The target was the bacterial nucleoid-associated protein B1H09_07065, possibly just one domain of it: MKKMMAQAQKMQQDMMKAQEELAQERVEGSSGGGMVKVTVTGQSDVVGIKISPEVVDPEDVEMLEDMILAAVHDAVEKSKTVAEKKMGRLGVPGGLGGLM

The starting binder was a nanobody of 122 residues: EVQVVESGGGLVQPGGSLRLSCAASGFTFSENLVLLGWYRQAPGNQHERVAIILRGGTTRYPDSVKGRFTISRDNAKNTGYLQMNSLKSEDTAVYYCATAPKNEGGYAKDYWGQGTQVTVSS

Backbone model:
Amino acid sequence: MKKMMAQAQKMQQDMMKAQEELAQERVEGSSGGGMVKVTVTGQSDVVGIKISPEVVDPEDVEMLEDMILAAVHDAVEKSKTVAEKKMGRLGVPGGLGGLM
Amino acid sequence: EVQVVESGGGLVQPGGSLRLSCAASGFTFSENLVLLGWYRQAPGNQHERVAIILRGGTTRYPDSVKGRFTISRDNAKNTGYLQMNSLKSEDTAVYYCATAPKNEGGYAKDYWGQGTQVTVSS
Repeated sequence: MKKMMAQAQKMQQDMMKAQEELAQERVEGSSGGGMVKVTVTGQSDVVGIKISPEVVDPEDVEMLEDMILAAVHDAVEKSKTVAEKKMGRLGVPGGLGGLM
Repeated sequence: EVQVVESGGGLVQPGGSLRLSCAASGFTFSENLVLLGWYRQAPGNQHERVAIILRGGTTRYPDSVKGRFTISRDNAKNTGYLQMNSLKSEDTAVYYCATAPKNEGGYAKDYWGQGTQVTVSS
């Protein structure tokens, strides 16, 4: 009983530490050959966007929106992989850890 | 599956010309194309953008190739082109076509070809 509670607490602490570490990680996605770049955390929170002026066309804003979405998607997919690898080392099935 | 294939590279003397082609499949330029670009990489260097054509037809070039290179596309043939004139030894590189079609999921992923070698030497 006491041994099982200690193991449960350690697992919870390991999970919390892993989530804190993911929040500090930075993962970059891109689109348009690197002309739009998006940075997310290991928890897939967007923390930065950089856009090359050369892909900005005031007459076609939808194109820029499409490229930003692509860069966000790329960043989020990469961050999910980072989270899956981190959670896999703890024996947690991947996927959900990267979506928080 | 989206694919792009470059062709038209080769060996050319300084001052010569080449026309590269970028044949795309798995999507159509007229419906899905967001951006088409040509990039190059010489050994030991990073990728350098040498031309882009935006969905609306606007073209962009870095100073290193401006006035010598021309990007174009033919929507009916689903093919992009890079006309390279007044070639210099510094243009020697592997040239890549990249495109970002908007897919059924609503976002455009970059697709790169395998590259075509351009060598400018006497």

The site on the target combined a glycine-rich turn, running from Ser31 to Met35, with a largely helical region from Glu54 to His73. There, acidic residues such as Glu54, Asp60 and Asp66 lay alongside the nonpolar Met63 and Met67. The nanobody met this surface with all three CDR loops and part of its framework. Numbering is sequential along each chain and follows no antibody scheme. All effects on binding were estimated from modeled structures, and none has been tested by experiment. Each step made two substitutions in the reference, meaning the best binder up to that point.

The first step, Y61R/A108L, left predicted affinity about the same. In CDR3, Ala108 had only grazed the target's Asp66 and Ala70, whereas leucine rested against both and against Met67. However, the binder's Val34 lost its own contact with that methionine, and Arg61 gave up the tyrosine's faint touch on target Glu54. Gains and losses may have canceled, and the starting design remained the reference.

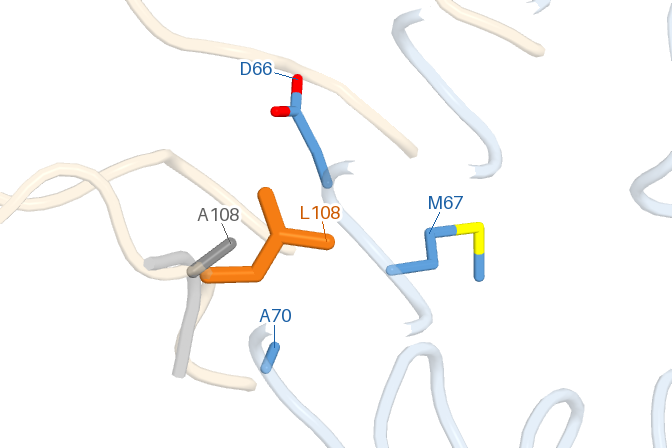
A108L is shown beside target Asp66, Met67 and Ala70, with the old side chain in gray, the new one in orange and target residues in blue. Throughout, dashed lines are the polar contacts of just the one model drawn; a bond that most other predictions lack is treated as absent in the text.

G56R/G106I was predicted to improve binding. In CDR2, Gly56 had scarcely reached target Asp60, while arginine lay against both Glu59 and Asp60, and the binder's Leu54 gained contact with target Val55. Position 106 had no stable contact before or after. A positive side chain beside an acidic loop was therefore the likelier source of the gain. Both substitutions were carried forward.

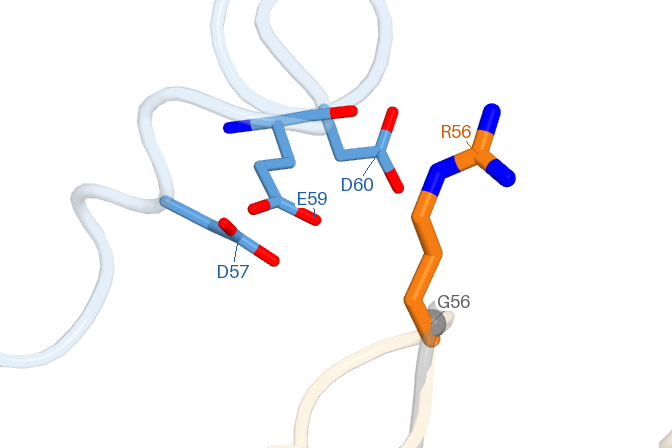
G56R is shown with target Asp57, Glu59 and Asp60.

With R55K/Y107I, computed binding went down. The binder's Arg55 had formed salt bridges to target Asp60 and Asp66 while leaning on Met63, but lysine only brushed Asp60 and Met63. Ile107 kept the tyrosine's contact with target His73 and lost Ala70. The missing salt bridges were a plausible cause, since lysine preserves the charge but lacks arginine's broad, branched set of hydrogen-bond donors.

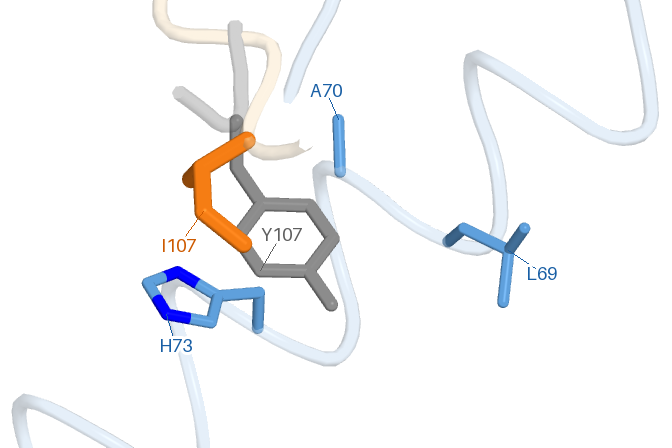
Y107I is shown near target Leu69, Ala70 and His73.

Predicted affinity was lower for L35N/D110N. In the reference, Leu35 of CDR1 touched target Gly32 and Met35, and Asp110 of CDR3 hydrogen-bonded to the target backbone from Gly32 to Gly34. The variant could not be placed reliably, so its contacts were unknown, though either substitution could have disturbed the hold on the turn.

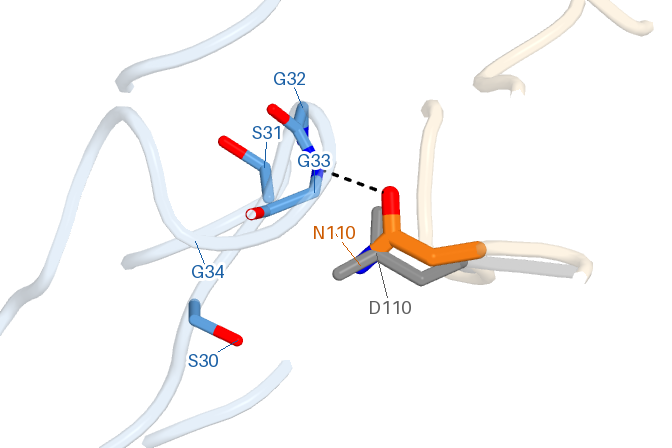
D110N is shown with the target stretch from Ser30 to Gly34.

L54Y/A108I had a negative predicted effect. The binder's Leu54 had sat against target Val55 and Met63, while Ala108 had just reached target Ala70. Both replacements added bulk, and tyrosine may have fitted the leucine's space poorly, but there was no dependable model of the complex to check this against.

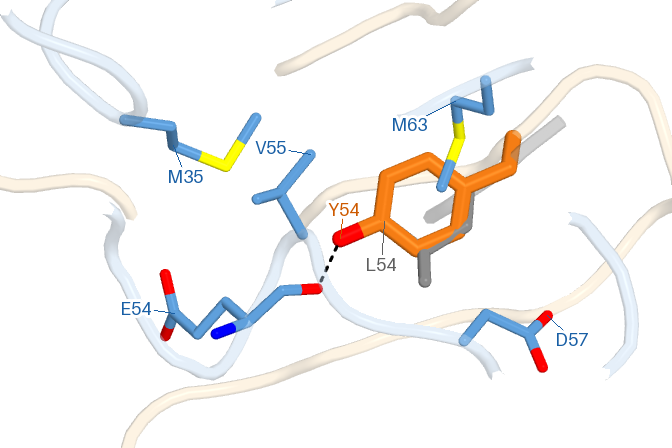
L54Y is shown among target Met35, Glu54, Val55, Asp57 and Met63.

The pair L54V/R55K was predicted to impair binding. It shortened two neighboring CDR2 side chains that had both touched target Met63, one of them also bridging Asp60 and Asp66. The new binding geometry was uncertain, but the result suggested that keeping nonpolar character and positive charge was not enough here.

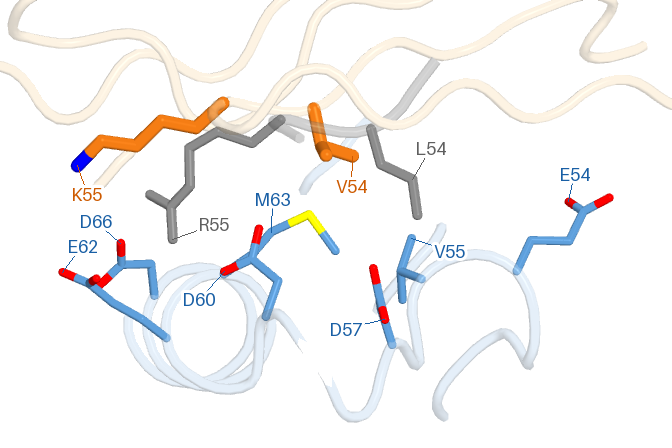
L54V/R55K is shown with target residues including Val55, Asp60, Met63 and Asp66.

Computed binding dropped sharply with R55K/R56D. Between them, the binder's two arginines had engaged target Glu59, Asp60 and Asp66. No trustworthy arrangement emerged for the variant. Because the loss exceeded those of the earlier pairs containing R55K, repulsion between the new Asp56 and the target's acidic loop was a reasonable inference.

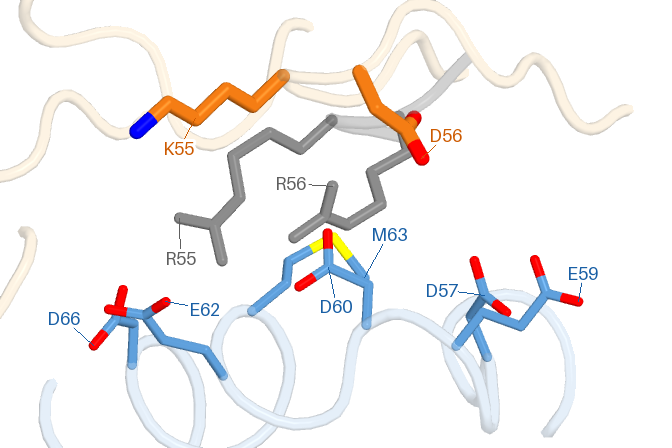
R55K/R56D is shown with target residues including Asp57, Glu59, Asp60 and Asp66.

For R60M/K102Y, predicted affinity was much lower. Arg60 in CDR2 had hydrogen-bonded to the backbone of target Glu54 and Val56, and Lys102 in CDR3 had formed a salt bridge with target Asp66. The variant's placement was unresolved, but removing two positive charges facing an acidic surface was probably costly.

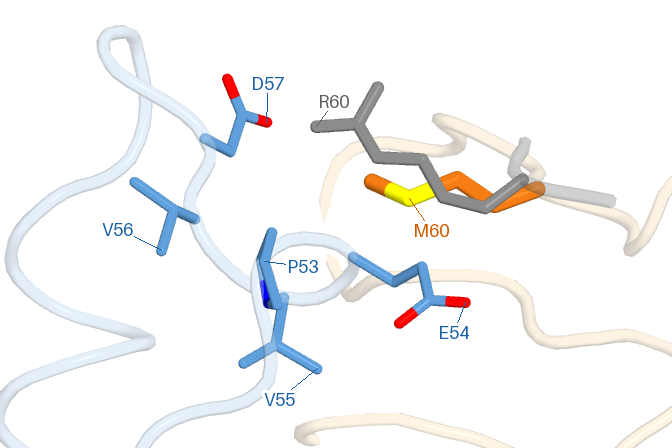
R60M is shown beside the target segment from Pro53 to Asp57.

L54D/K102N lowered predicted affinity. The binder's Asp54 still touched target Met63, but brought a negative charge close to target Asp57 and Asp60. Asn102 lost the lysine's salt bridge and hardly reached target Asp66. Elsewhere, the binder's Arg60 lost a backbone hydrogen bond, and a new salt bridge from its Arg55 to target Glu62 apparently could not compensate.

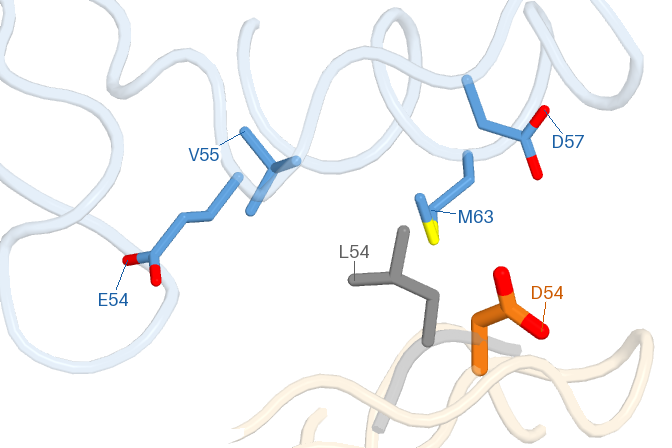
L54D is shown with target Glu54, Val55, Asp57 and Met63.

Computed binding went up with I106G/Y107I, which became the reference. Position 106 returned to glycine and still made no lasting contact. Ile107 lay against target Leu69 and His73, where tyrosine had met Ala70 and His73. The binder's Val34 and Ala100 also gained contacts with target Asp66 and Met67, respectively, although its Leu54 lost target Val55. A more flexible loop carrying a compact nonpolar side chain may have settled better on the helix. This result also pointed to R55K as the likelier liability in R55K/Y107I.

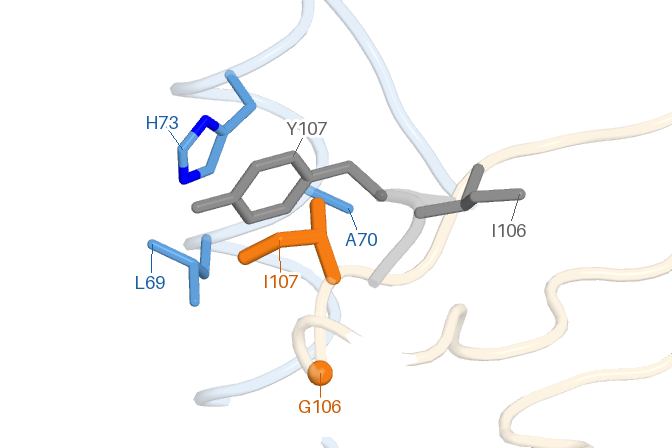
I106G/Y107I is shown with target Leu69, Ala70 and His73.

The predicted effect of L54N/K102Y was strongly negative. It replaced the binder's nonpolar Leu54, which touched target Met63, with a polar amide, and removed the lysine that paired with target Asp66. The model gave no reliable view of the new contacts, so the damage could not be divided between the two.

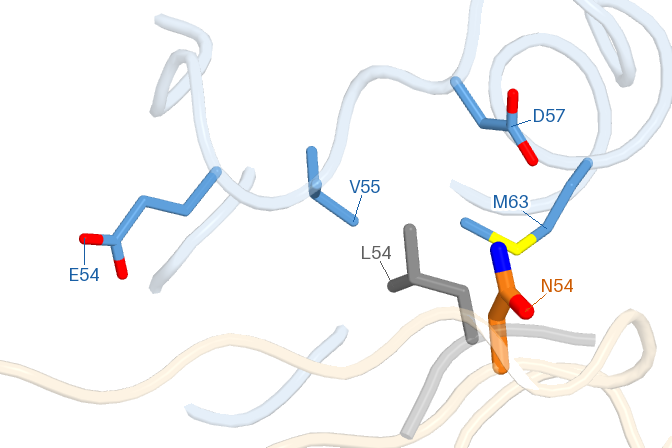
L54N is shown with the variant overlaid on the earlier design's pose, near target Glu54, Val55, Asp57 and Met63.

L54F/D110P was predicted to impair binding severely. Phe54 reached target Met67 as well as Met63, but Pro110 lost the aspartate's hydrogen bonds to the backbone of target Gly32 and Gly33. The binder shifted, and its framework Tyr39 also lost a hydrogen bond to target Gly32. Release of the turn seemed to outweigh any benefit from the larger ring.

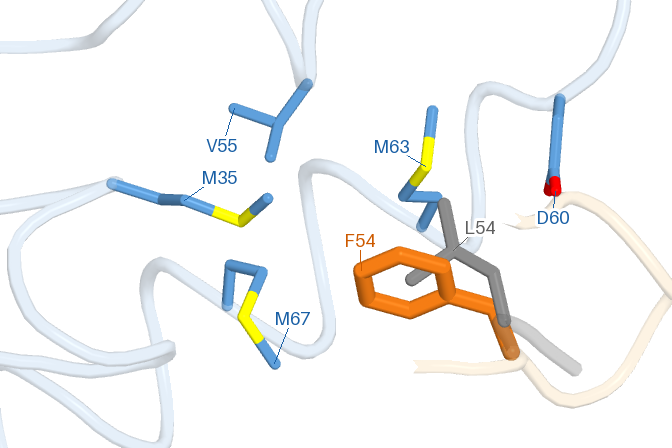
L54F is shown with the old binder overlaid on the new pose, near target residues including Val55, Met63 and Met67.

With R60G/K102L, predicted affinity fell. Gly60 had no side chain to hydrogen-bond to the backbone of target Glu54 and Val56. Leu102 still touched target Asp66 but could not form a salt bridge, and CDR3 lost contacts with target Met67 and Leu69. As with R60M/K102Y, the loss of polar interactions offered a likely explanation.

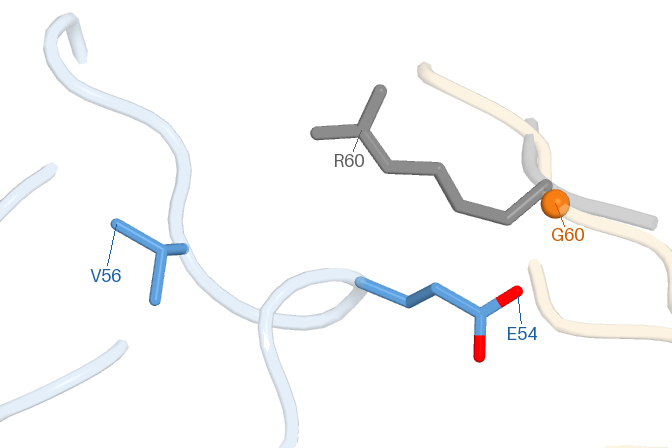
R60G is shown beside target Glu54 and Val56.

A100M/A108V left computed binding essentially unchanged and was not kept. Met100 added target Ser31 and Gly32 to the alanine's contact with Met67, and Val108 sat more fully against target Asp66 and Ala70. Lys102 of the binder gained a salt bridge to target Glu62, but the binder's Val34, Leu35 and Ile107 each lost a contact. The extra bulk appeared mainly to redistribute the packing.

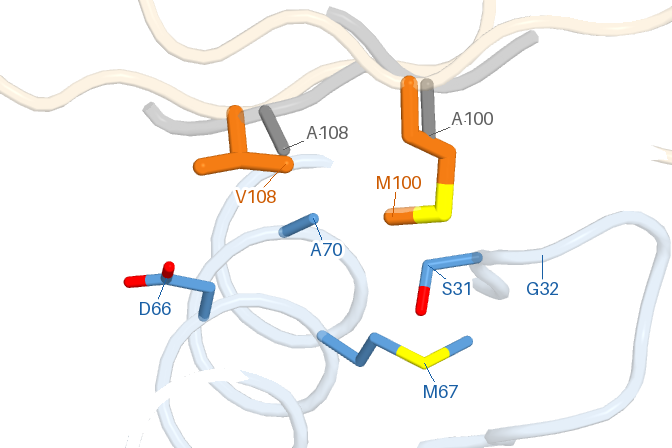
A100M/A108V is shown with target Ser31, Gly32, Asp66, Met67 and Ala70.

Predicted affinity was far lower after L35Y/D110L. Tyr35 kept the leucine's contact with target Gly32 but lost Met67. Leu110 touched the same glycine without making the aspartate's backbone hydrogen bonds, and the binder's Arg56 lost a salt bridge to target Glu59. Glycines offer mostly backbone, which may explain why a nonpolar side chain was a poor substitute for Asp110.

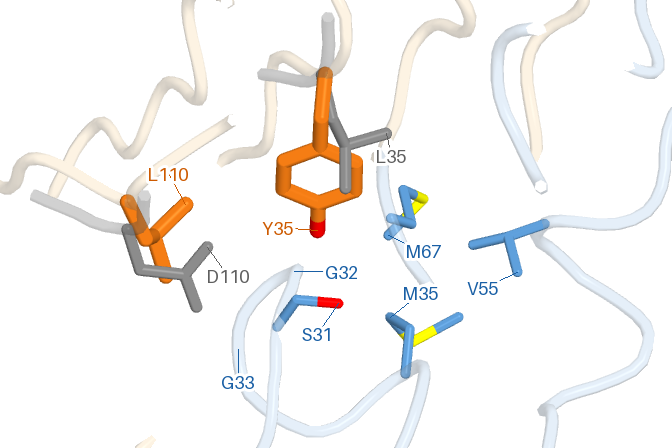
L35Y/D110L is shown with target residues including Ser31, Gly32, Gly33 and Met67.

V34P/R55K reduced computed binding. In CDR1, Val34 had rested on target Asp66 and Met67, whereas proline only skimmed Met63. This time Lys55 did form salt bridges, to target Glu62 and Asp66, but held Asp60 only through a backbone hydrogen bond, and the binder's Arg56 lost target Glu59. Either the lost packing or the rearranged charge pairs could have been responsible.

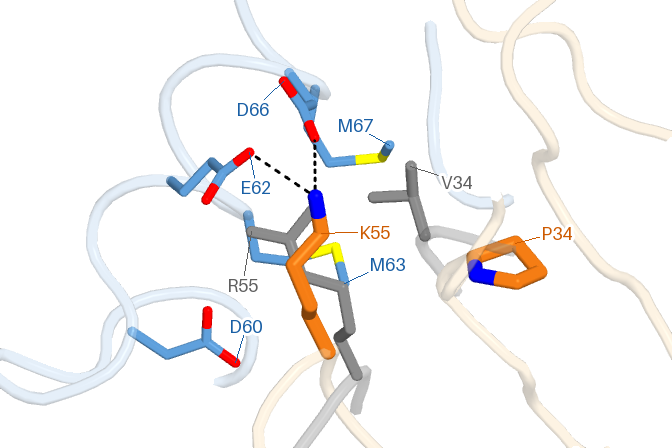
V34P/R55K is shown with target Asp60, Glu62, Met63, Asp66 and Met67.

A100L/P101A had a positive predicted effect and became the reference. Leu100 kept the alanine's contact with target Met67 and added Ser31 and Gly32, spanning helix and turn, while the binder's Val34 and Ile52 each lost a methionine contact. Position 101 had no steady partner in either form. Met100 had reached the same target residues without a gain, so contacts alone did not explain the result. Leucine's shape or the removal of a rigid proline may have helped.

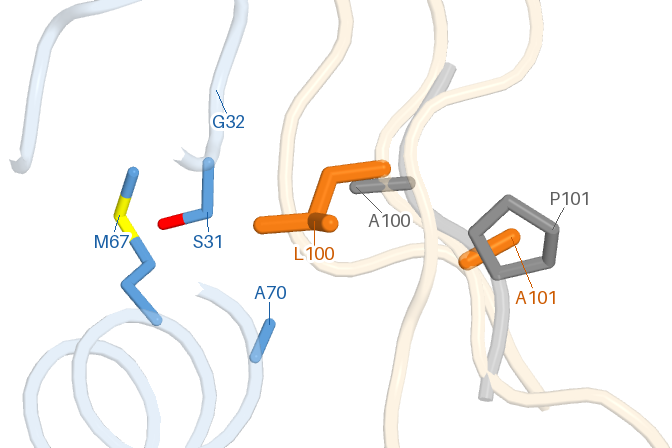
A100L/P101A is shown with target Ser31, Gly32, Met67 and Ala70.

L35W/R55E sent computed binding steeply down. Trp35 added target Met35 and Met67 to the leucine's contact with Gly32. Glu55 still touched target Met63, but placed a negative charge beside Asp60 and Asp66, the arginine's former partners, and the binder's Arg56 lost its salt bridge to target Glu59. Charge reversal probably overwhelmed whatever the added packing offered.

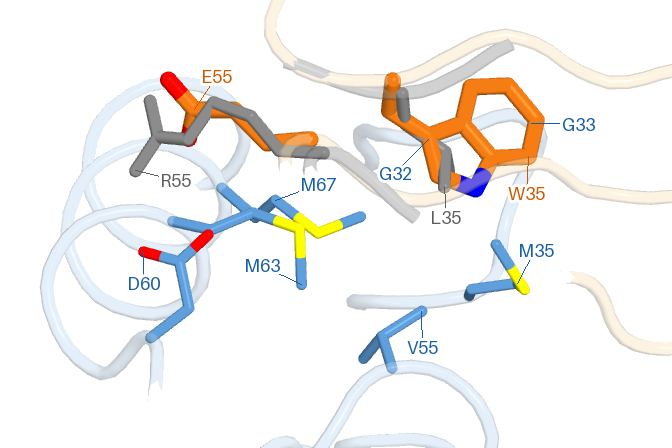
L35W/R55E is shown with target residues including Gly32, Met35, Asp60, Met63 and Met67.

The best design overall carried G56R/A100L/P101A/Y107I relative to the start. Its predicted affinity was much higher than the starting binder's, and its interface was modeled with moderate confidence.

Its sequence was: EVQVVESGGGLVQPGGSLRLSCAASGFTFSENLVLLGWYRQAPGNQHERVAIILRRGTTRYPDSVKGRFTISRDNAKNTGYLQMNSLKSEDTAVYYCATLAKNEGGIAKDYWGQGTQVTVSS

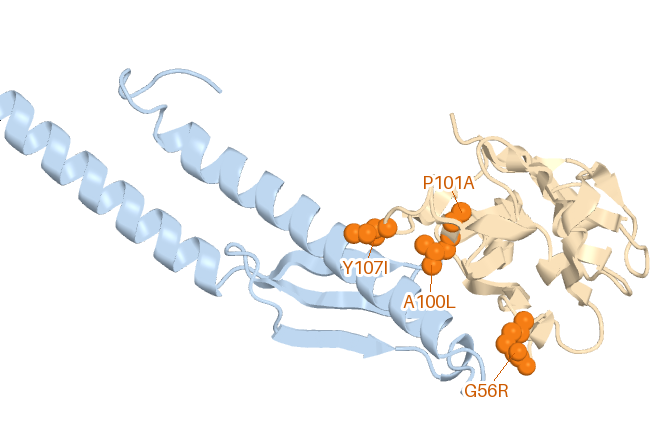
The final complex is shown with the target in pale blue, the binder in pale orange and the side chains that differ from the start as orange spheres.

Because substitutions came in pairs, the preferences of single positions remained inferences. Above all, the predictions favored positive side chains facing the target's acids. Binder Arg55 paired with target Asp60 and Asp66, binder Arg56 with target Asp57 and Glu59, and binder Lys102 with target Asp66, while the binder's Arg49 and Arg60 held target Glu54. At the target's glycine-rich turn, they favored hydrogen-bonding partners for the backbone, supplied by the binder's Asp110 and Tyr39. Medium-sized aliphatic side chains suited the packing positions, with binder Leu35, Leu54, Leu100 and Ile107 resting on target Gly32, Met63, Met67 and His73, respectively.

The predictions disfavored acidic residues at binder positions 54 to 56, and every pair that replaced Leu35, Leu54, Arg55, Arg60, Lys102 or Asp110, even with lysine standing in for arginine. Extra bulk at binder position 108 brought no evident benefit, and larger aromatic side chains did not make up for a lost salt bridge or backbone hydrogen bond.